Student: The target is Cas2, a CRISPR-associated endoribonuclease from Bacillota, and the binder is an antibody Fv, with heavy chain HC and light chain LC, each numbered sequentially.
Target sequence: MFVIVAYDVSSSRGTKIMKICRKYLHHVQKSVFEGTITEAKLKQLQRELKNTLIPDLDKVSIYCLDSIKYASKIQIGAVEDMDIFL
Starting design, HC then LC: VH: EVQLVESGGGVVQPGGSLRLSCAASGFTSGVLSMSWIRQAPGKGLEWVSGILVTGTEKYYRDSVKGRFTISRDNSRKTLYLQMNSLRAEDTAVYYCARYGLPESPGDDSDYWGQGTTVTVSS VL: DIVMTQTPLSLPVTPGEPASISCRSNQDLLSSNGNNLLEWYLQKPGQSPRLLIYKASNRASGVPDRFSGSGAGTDFTLRISRVEAEDVGVYYCMQALEAPWTFGQGTKVDIK

A model of the two together, with the target as the first chain:
Amino acid sequence: MFVIVAYDVSSSRGTKIMKICRKYLHHVQKSVFEGTITEAKLKQLQRELKNTLIPDLDKVSIYCLDSIKYASKIQIGAVEDMDIFL
Amino acid sequence: EVQLVESGGGVVQPGGSLRLSCAASGFTSGVLSMSWIRQAPGKGLEWVSGILVTGTEKYYRDSVKGRFTISRDNSRKTLYLQMNSLRAEDTAVYYCARYGLPESPGDDSDYWGQGTTVTVSS
Amino acid sequence: DIVMTQTPLSLPVTPGEPASISCRSNQDLLSSNGNNLLEWYLQKPGQSPRLLIYKASNRASGVPDRFSGSGAGTDFTLRISRVEAEDVGVYYCMQALEAPWTFGQGTKVDIK
């Protein structure tokens, strides 16, 4: 499946989160990764992110594409929306 | 106060070029993709091109592949359509469209600009 | 490309009566996530198109509840339970499953 990962974390954890994401996906913008991933690898990515994040402060959004118009969202950490801007 | 404003339309000869712009303002939530849709005079809607918000995936209808290039500038919040080698059949009103993420609260509607007119005539 | 076929192409209506528009695709529109990626749009005279229905049956924000969508796979229907004068315009279905996104031919709805 094709996914887009966007995160908003403190600078102190930014490098660690980036290194985690880079194991699975391609870095395309500051704090944004994307690529094709299996469900098994996506679950591994989610576990690594959950083990590293501070739930009250850090936000990670994972968009799993249904098409270029529709995605389902997986939210990790703080429940506030973190949107990919245009 | 959410707006999409298209510009860059005009009258050109066959084989000419135009660059359409779509400036987005007032949006506070993300979008997965944006598209260009056109409508020839008296005809129906036709999707032309789309781009992921990240800018890495671009899609075109076959009749415009190789002639049109979609792009975006996130810092200017602007979508572009570079149209080269224009043909009479490209004559239309061109809309840009931005879609909400249907799974985000309160963001399950679409936005379309008012359109910009492209006329290709000899 | 996925071909979308609307019937009828012209639909004269009487205010207060129900109306239906059919949309058929030449391919199944069910996504791998279990969603029917079919949309309905209305273009009122002199206006830009507006989304009415997404994922076959979900009303977009601000759309009156007299509009409903149904269907799955290759056969879809837009229903207006009680047509109003403001519902005049051209209705389009569109598949959003795969690029290029494709529209039906349009159904022109006019008052009799």
How does this design sit?

Tutor: It straddles a strand-rich face of the target. In HC, L32 in CDR-H1 packs on target L65, I68, K69 and Y70, while T54 and T56 in CDR-H2 hydrogen-bond to target E34. Y59 in CDR-H2 covers target I68, and Y99 in CDR-H3 covers target K69. In LC, S31 and N35 in CDR-L1 hydrogen-bond to target D66, E39 forms a salt bridge with target K69, and W101 in CDR-L3 lies on target I68 and K69. Structures and outcomes here are all computed, not measured: each verdict on binding is a prediction from a score of the modelled interface.

Student: The first mutant carries three HC edits: Y to V at position 59, Y to A at position 99 and E to T at position 103. How does it fare?

Tutor: Predicted binding is strongly reduced, so the starting design remains the working design. Y59 packs on target I68, Y99 on target K69, and E103, also in CDR-H3, on target S72. The mutant has no reliable modelled pose, so its new contacts can't be read. A likely factor is the loss of two broad aromatic side chains, though the three edits can't be separated.

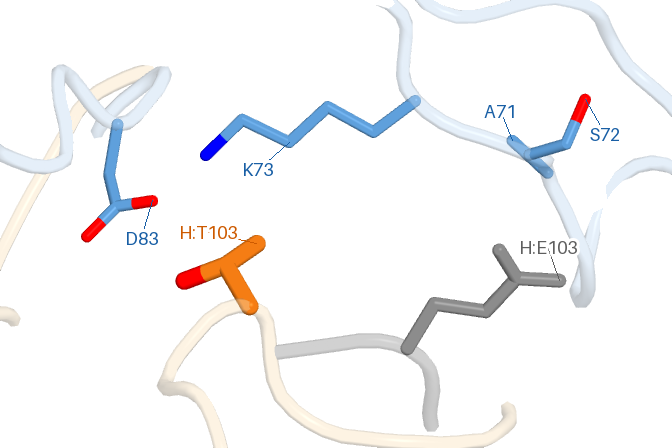
HC E to T at position 103, with the old side chain in gray, the new one in orange and target A71, S72, K73 and D83 in blue, the mutant laid onto the earlier design's pose. Only one of the repeated predictions is pictured each time, with dashes for its possible hydrogen bonds; the text counts only contacts that most of the models share.

Student: What about S to F at position 29, S to V at position 33 and E to G at position 103, all in HC?

Tutor: This mutant scores below the working design, which stays in place. S29 has no steady target contact to lose. S33, in CDR-H1, uses its side chain to hydrogen-bond to the backbone of target I68, and E103 packs on target S72. The new pose is again unreliable. Valine cannot make a side-chain hydrogen bond, which may contribute, but the other two edits could matter as well.

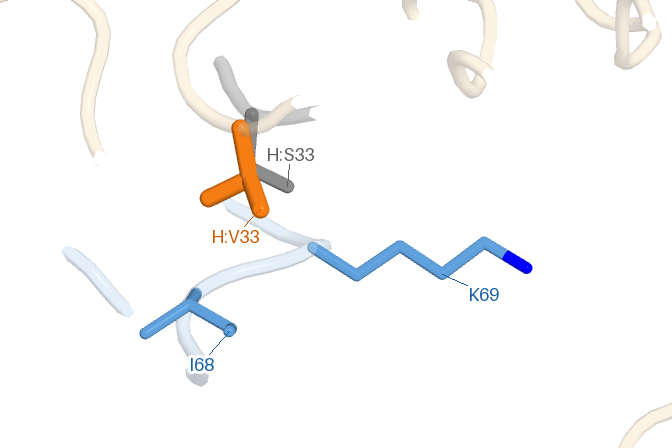
HC S to V at position 33 near target I68 and K69, the mutant laid onto the earlier design's pose.

Student: Next, S to K at HC position 29 is paired with S to V at LC position 31.

Tutor: Predicted binding is essentially unchanged, so neither edit is carried forward. K29 gains a salt bridge with target D81. On the other side, V31 loses the serine's hydrogen bond to target D66, though neighbouring LC N33 now hydrogen-bonds to that aspartate instead of packing on it. Perhaps the new charge pairing and the lost polar contact roughly cancel.

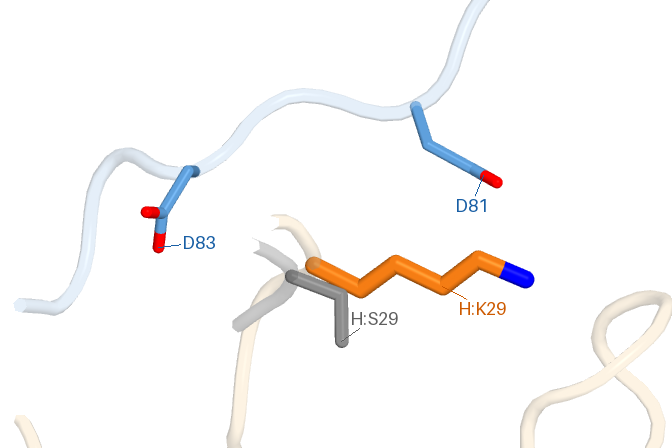
HC S to K at position 29 with target D81 and D83.

Student: Now E to K at HC position 57, with N to K at position 35 and A to H at position 96 in LC.

Tutor: The modelled interaction gets stronger, and all three edits enter the working design. In CDR-H2, E57 sits close to target E34, which has the same charge; K57 packs on target F2 instead. In CDR-L3, A96 made a backbone hydrogen bond to target S67 and packed on Y70. H96 still hydrogen-bonds to S67 and packs on both K69 and Y70. K35 gives up N35's hydrogen bond to target D66 and is merely near it, and S31 loses its own bond there. Relief of the repulsion at E34 is a plausible reason, but the edits arrive together and none can claim the gain.

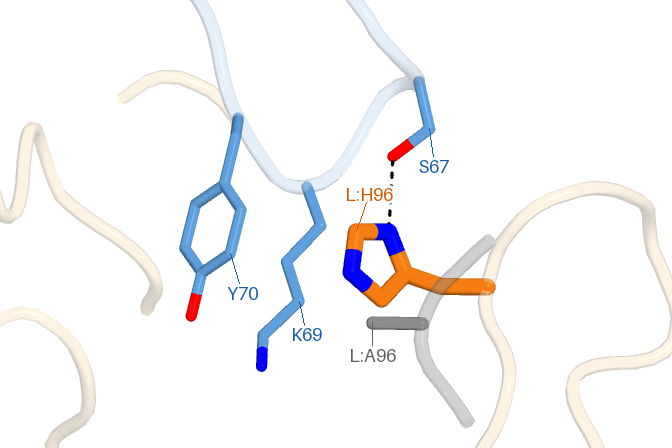
LC A to H at position 96 with target S67, K69 and Y70.

Student: On that new working design, try S to Y at HC position 29 and W to D at LC position 101.

Tutor: The pair is expected to hurt, and the working design stands. Position 29 only grazes the target either way, near D83 before and F85 after. W101 packs on target I68 and K69, whereas D101 is left just within reach of I68. A salt bridge between LC K55 and target D66 also disappears. The small, charged aspartate probably can't replace tryptophan's broad nonpolar surface, though the tyrosine edit isn't ruled out as a contributor.

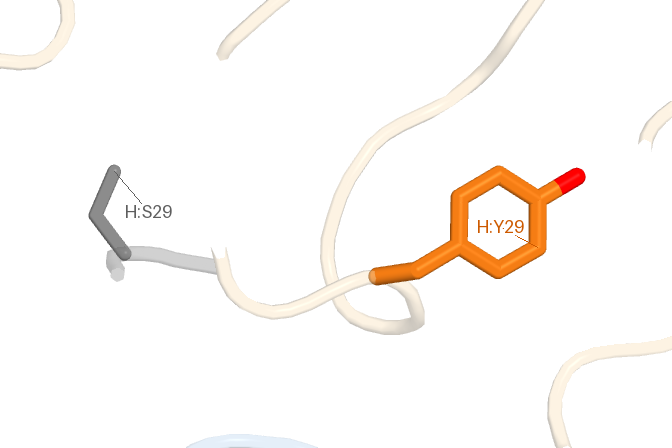
HC S to Y at position 29, the old binder laid onto the new pose, with no target residue close enough to be drawn.

Student: Three HC edits follow: G to K at position 30, L to F at position 52 and K to F at position 57.

Tutor: This mutant is predicted to destabilize the complex badly, and nothing is kept. G30, in CDR-H1, lies near target D83 without a firm contact. In CDR-H2, L52 packs on target F2, I4 and I68, and K57 on F2. The model gives no dependable pose for the mutant. Larger phenylalanine may fit poorly where leucine was, but that is only one of three changes.

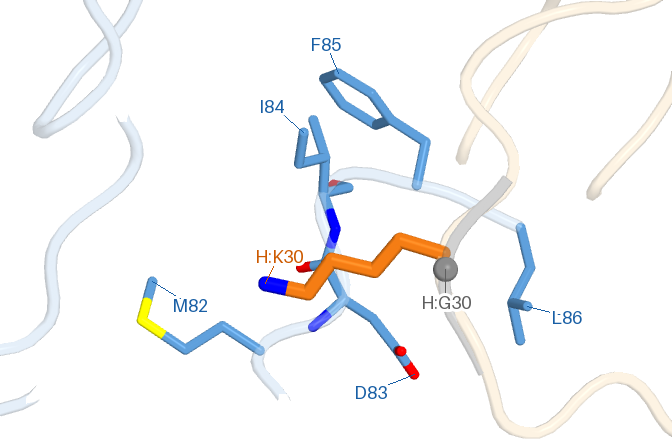
HC G to K at position 30 near target M82, D83, I84, F85 and L86, the mutant laid onto the earlier design's pose.

Student: What if HC L32 becomes K and HC Y99 becomes F?

Tutor: Predicted binding falls far below that of the working design, which is retained. L32 packs on target L65, I68, Y70 and A71, and Y99 packs on K69. Where these side chains end up is uncertain. Placing a charged lysine in a largely nonpolar patch is a likely cost; the share due to losing tyrosine's hydroxyl is unknown.

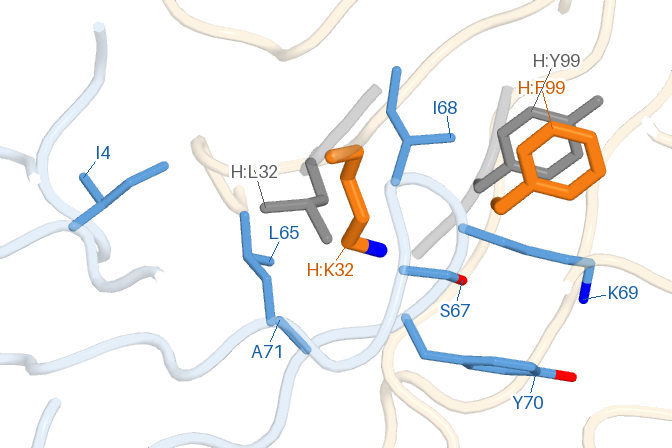
HC L to K at position 32 and Y to F at position 99, with target I4, L65, S67, I68, K69, Y70 and A71.

Student: And I to V at position 51 with Y to W at position 99, both in HC?

Tutor: The modelled interaction gets weaker, so both are dropped. I51, in CDR-H2, was only close to target I68, and V51 has no steady contact. W99 still packs on target K69, as Y99 did. HC R72 and R98 even gain contacts with target L86, while LC Y41 loses its hydrogen bond to K69. These contacts don't clearly explain the decline.

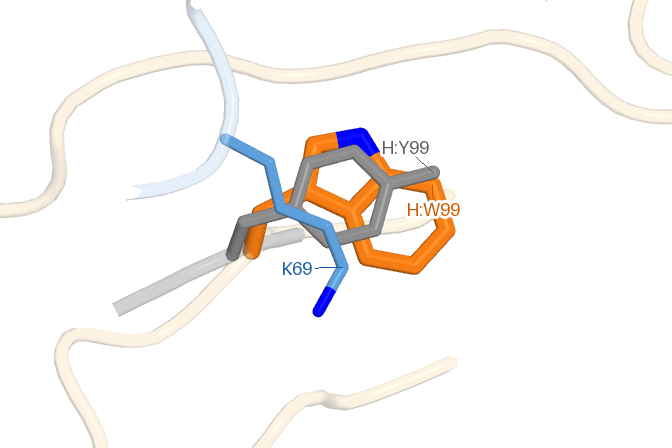
HC Y to W at position 99 with target K69.

Student: Another HC trio: T to S at position 56, Y to V at position 99 and P to D at position 102.

Tutor: It scores far below the working design, which doesn't change. T56 packs on target V28 and E34 and hydrogen-bonds to E34; Y99 packs on K69, and P102, in CDR-H3, on Y70. The mutant's pose can't be trusted. Losing the aromatic ring over K69 may be part of the trouble, but the three edits remain entangled.

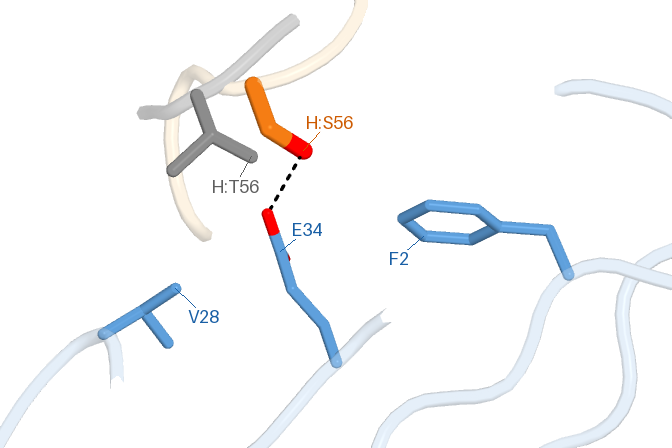
HC T to S at position 56 with target F2, V28 and E34.

Student: Consider T to Y at HC position 28 and L to P at LC position 37.

Tutor: Predicted binding is reduced, and neither edit is adopted. In CDR-H1, position 28 stays at the fringe, near target D83 and, as tyrosine, M82 too. In CDR-L1, L37 packs on target D66, but P37 has no steady contact. HC L32 also stops packing on Y70, and LC K55 loses its salt bridge with D66. Proline's rigid shape may disturb the light-chain loop, though the pair doesn't isolate it.

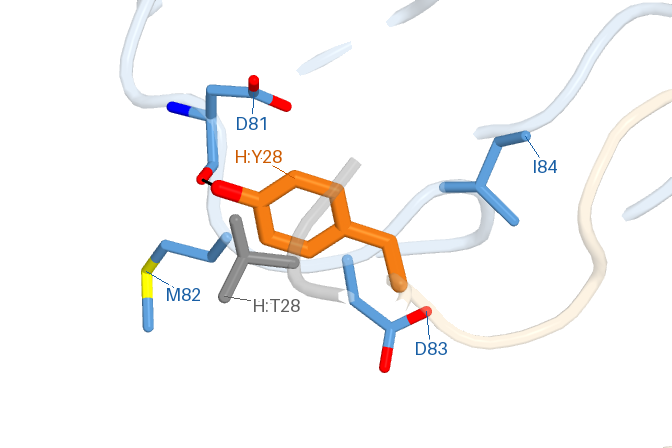
HC T to Y at position 28 with target D81, M82, D83 and I84, the old binder laid onto the new pose.

Student: S to Y at position 29 returns in HC, now with T to S at position 54.

Tutor: Together they are predicted to weaken the complex greatly, so the working design holds. Y29 makes no steady contact. S54 keeps the hydrogen bond to target E34 but, without threonine's methyl group, no longer packs on I4. HC S33 also stops packing on I68. Such modest losses don't account for so large a drop.

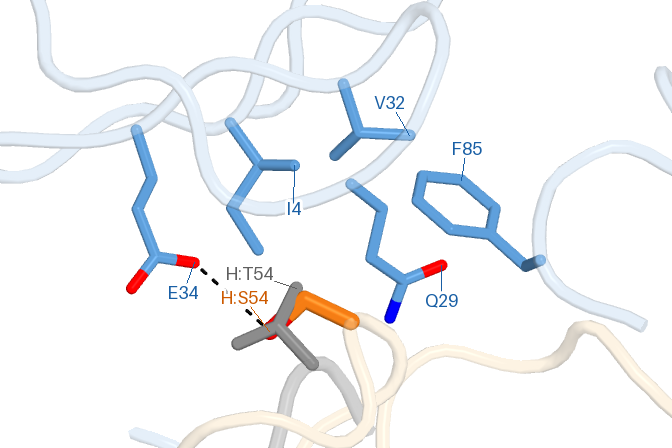
HC T to S at position 54 with target I4, Q29, V32, E34 and F85.

Student: L to F at HC position 52 also comes back, this time with N to W at LC position 33.

Tutor: Predicted binding is again much reduced, and both are left out. L52 packs on target F2, I4 and I68. N33 hydrogen-bonds to target D66 and, through its side chain, to the backbone of L65. No trustworthy pose shows what replaces them. Extra bulk at either position could be hard to accommodate. Phenylalanine at 52 has now appeared in two poor mutants, but never alone.

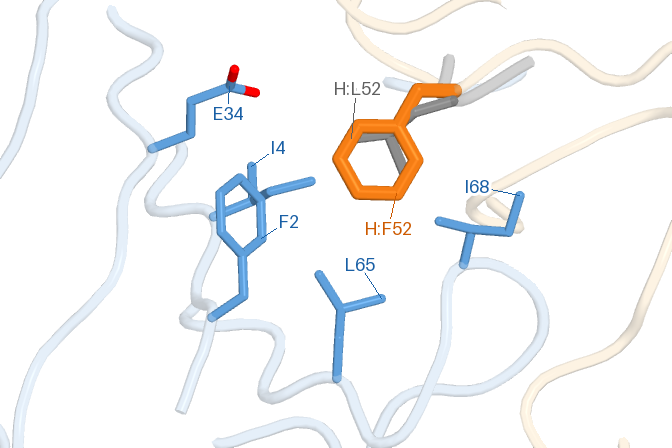
HC L to F at position 52 with target F2, I4, E34, L65 and I68.

Student: Next comes L to N at HC position 101 with K to L at LC position 55.

Tutor: This pair is predicted to stabilize the complex, and both edits join the working design. In CDR-H3, L101 packs on target Y63, A71 and K73; N101 trades that for a side-chain hydrogen bond to the backbone of A71. In CDR-L2, L55 gives up K55's salt bridge with D66 but still packs on Y70. HC E103 gains hydrogen bonds to Y70 and to the backbone of K73. The added polar contacts may outweigh the losses, with credit shared between the edits.

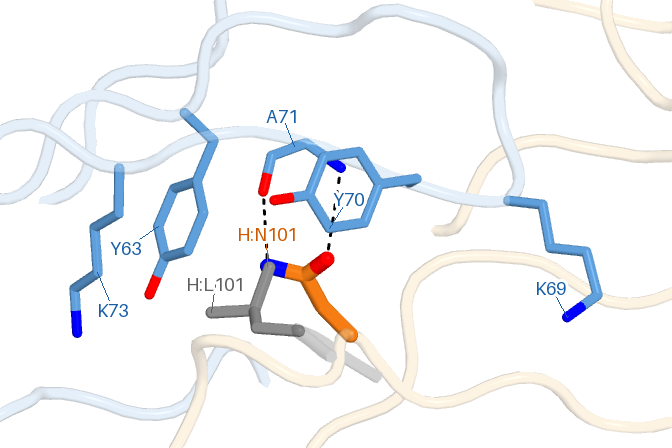
HC L to N at position 101 with target Y63, K69, Y70, A71 and K73.

Student: From there, G to L at position 30 and V to P at position 53, both in HC?

Tutor: They are expected to hurt badly, so the working design is kept. L30 lies near target I84 and F85, and P53, in CDR-H2, gains packing on I4. LC E39 and Y41 also pick up contacts. However, HC L32 no longer packs on I68 or K69, and S33 loses I68. The new side chains may shift the heavy chain out of its better fit; which one matters more is unclear.

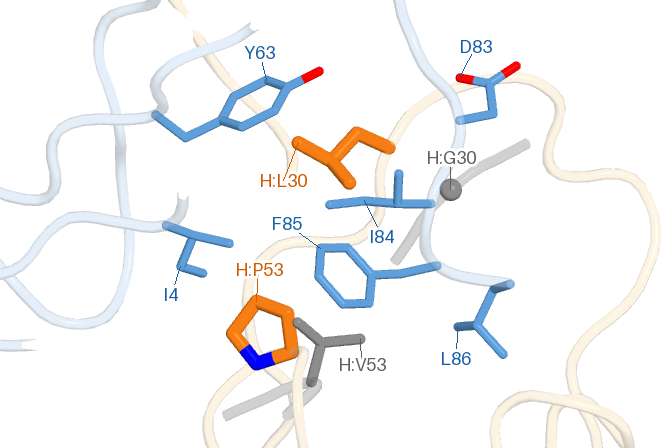
HC V to P at position 53 and G to L at position 30, with target I4, Y63, D83, I84, F85 and L86.

Student: And T to S at position 56 with N to I at position 101, again in HC?

Tutor: Predicted binding is improved, and both edits are carried forward. S56 keeps the hydrogen bond to target E34 while losing threonine's packing there. I101 swaps N101's hydrogen bond to the backbone of A71 for packing on Y63. Elsewhere, HC L32 regains L65, and LC K35 now forms a salt bridge with D66. Nonpolar isoleucine plausibly suits the ring of Y63, but the serine edit came with it.

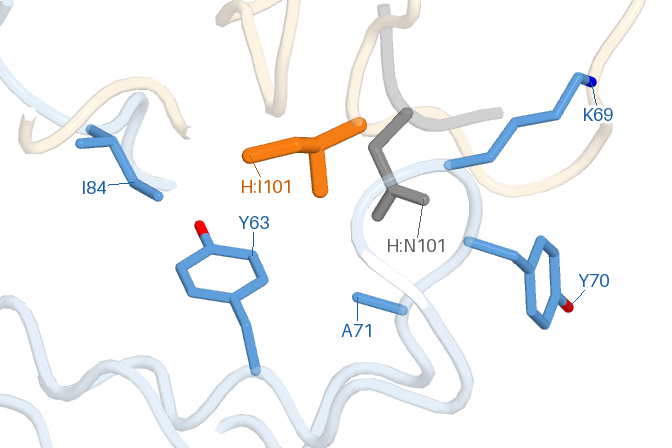
HC N to I at position 101 with target Y63, K69, Y70, A71 and I84.

Student: So which design ends up on top, and what does this target want from a binder?

Tutor: This last working design is the overall best, predicted to bind far better than the start.
Final design, HC then LC: VH: EVQLVESGGGVVQPGGSLRLSCAASGFTSGVLSMSWIRQAPGKGLEWVSGILVTGSKKYYRDSVKGRFTISRDNSRKTLYLQMNSLRAEDTAVYYCARYGIPESPGDDSDYWGQGTTVTVSS VL: DIVMTQTPLSLPVTPGEPASISCRSNQDLLSSNGKNLLEWYLQKPGQSPRLLIYLASNRASGVPDRFSGSGAGTDFTLRISRVEAEDVGVYYCMQHLEAPWTFGQGTKVDIK

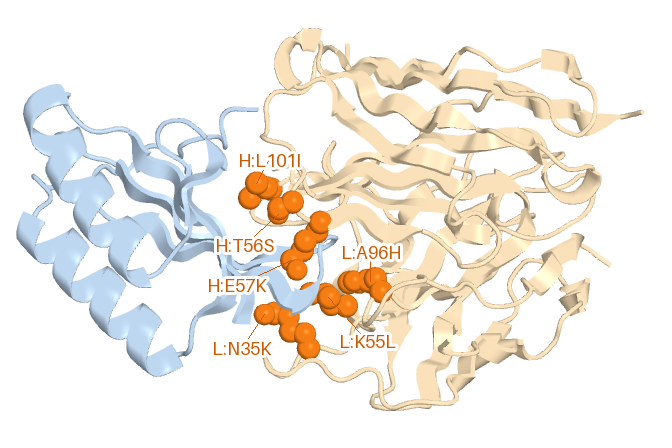
The whole final complex, with the target in pale blue, the binder in pale orange and the side chains that differ from the start as orange spheres.

Tutor: The predictions favor a nonpolar core ringed by matched polar contacts. In HC, leucine at 32 and 52 covers the patch around target I68; lysine at 32 and phenylalanine at 52 appear only in much weaker mutants. Y59 also packs on I68, and Y99 on K69. None of the four replacements tried at 99 helps, though each came with other edits. Isoleucine at 101 suits target Y63.

Around target E34, the predictions favor hydroxyl side chains at HC 54 and 56, and lysine rather than glutamate at 57. Serine at 56 is tolerated in the best design, whereas serine at 54 appears only in a poor pair.

In LC, S31, N33 and K35 answer the negative charge of target D66, and E39 pairs with K69. H96 reaches S67 and K69, L55 packs on Y70, and W101 supplies a broad surface over I68 and K69. It seems wise to avoid negative charge beside E34, an acid in place of W101, and proline at LC 37 or HC 53. Because the edits were always combined, these are leanings, not isolated effects, and real binding remains untested.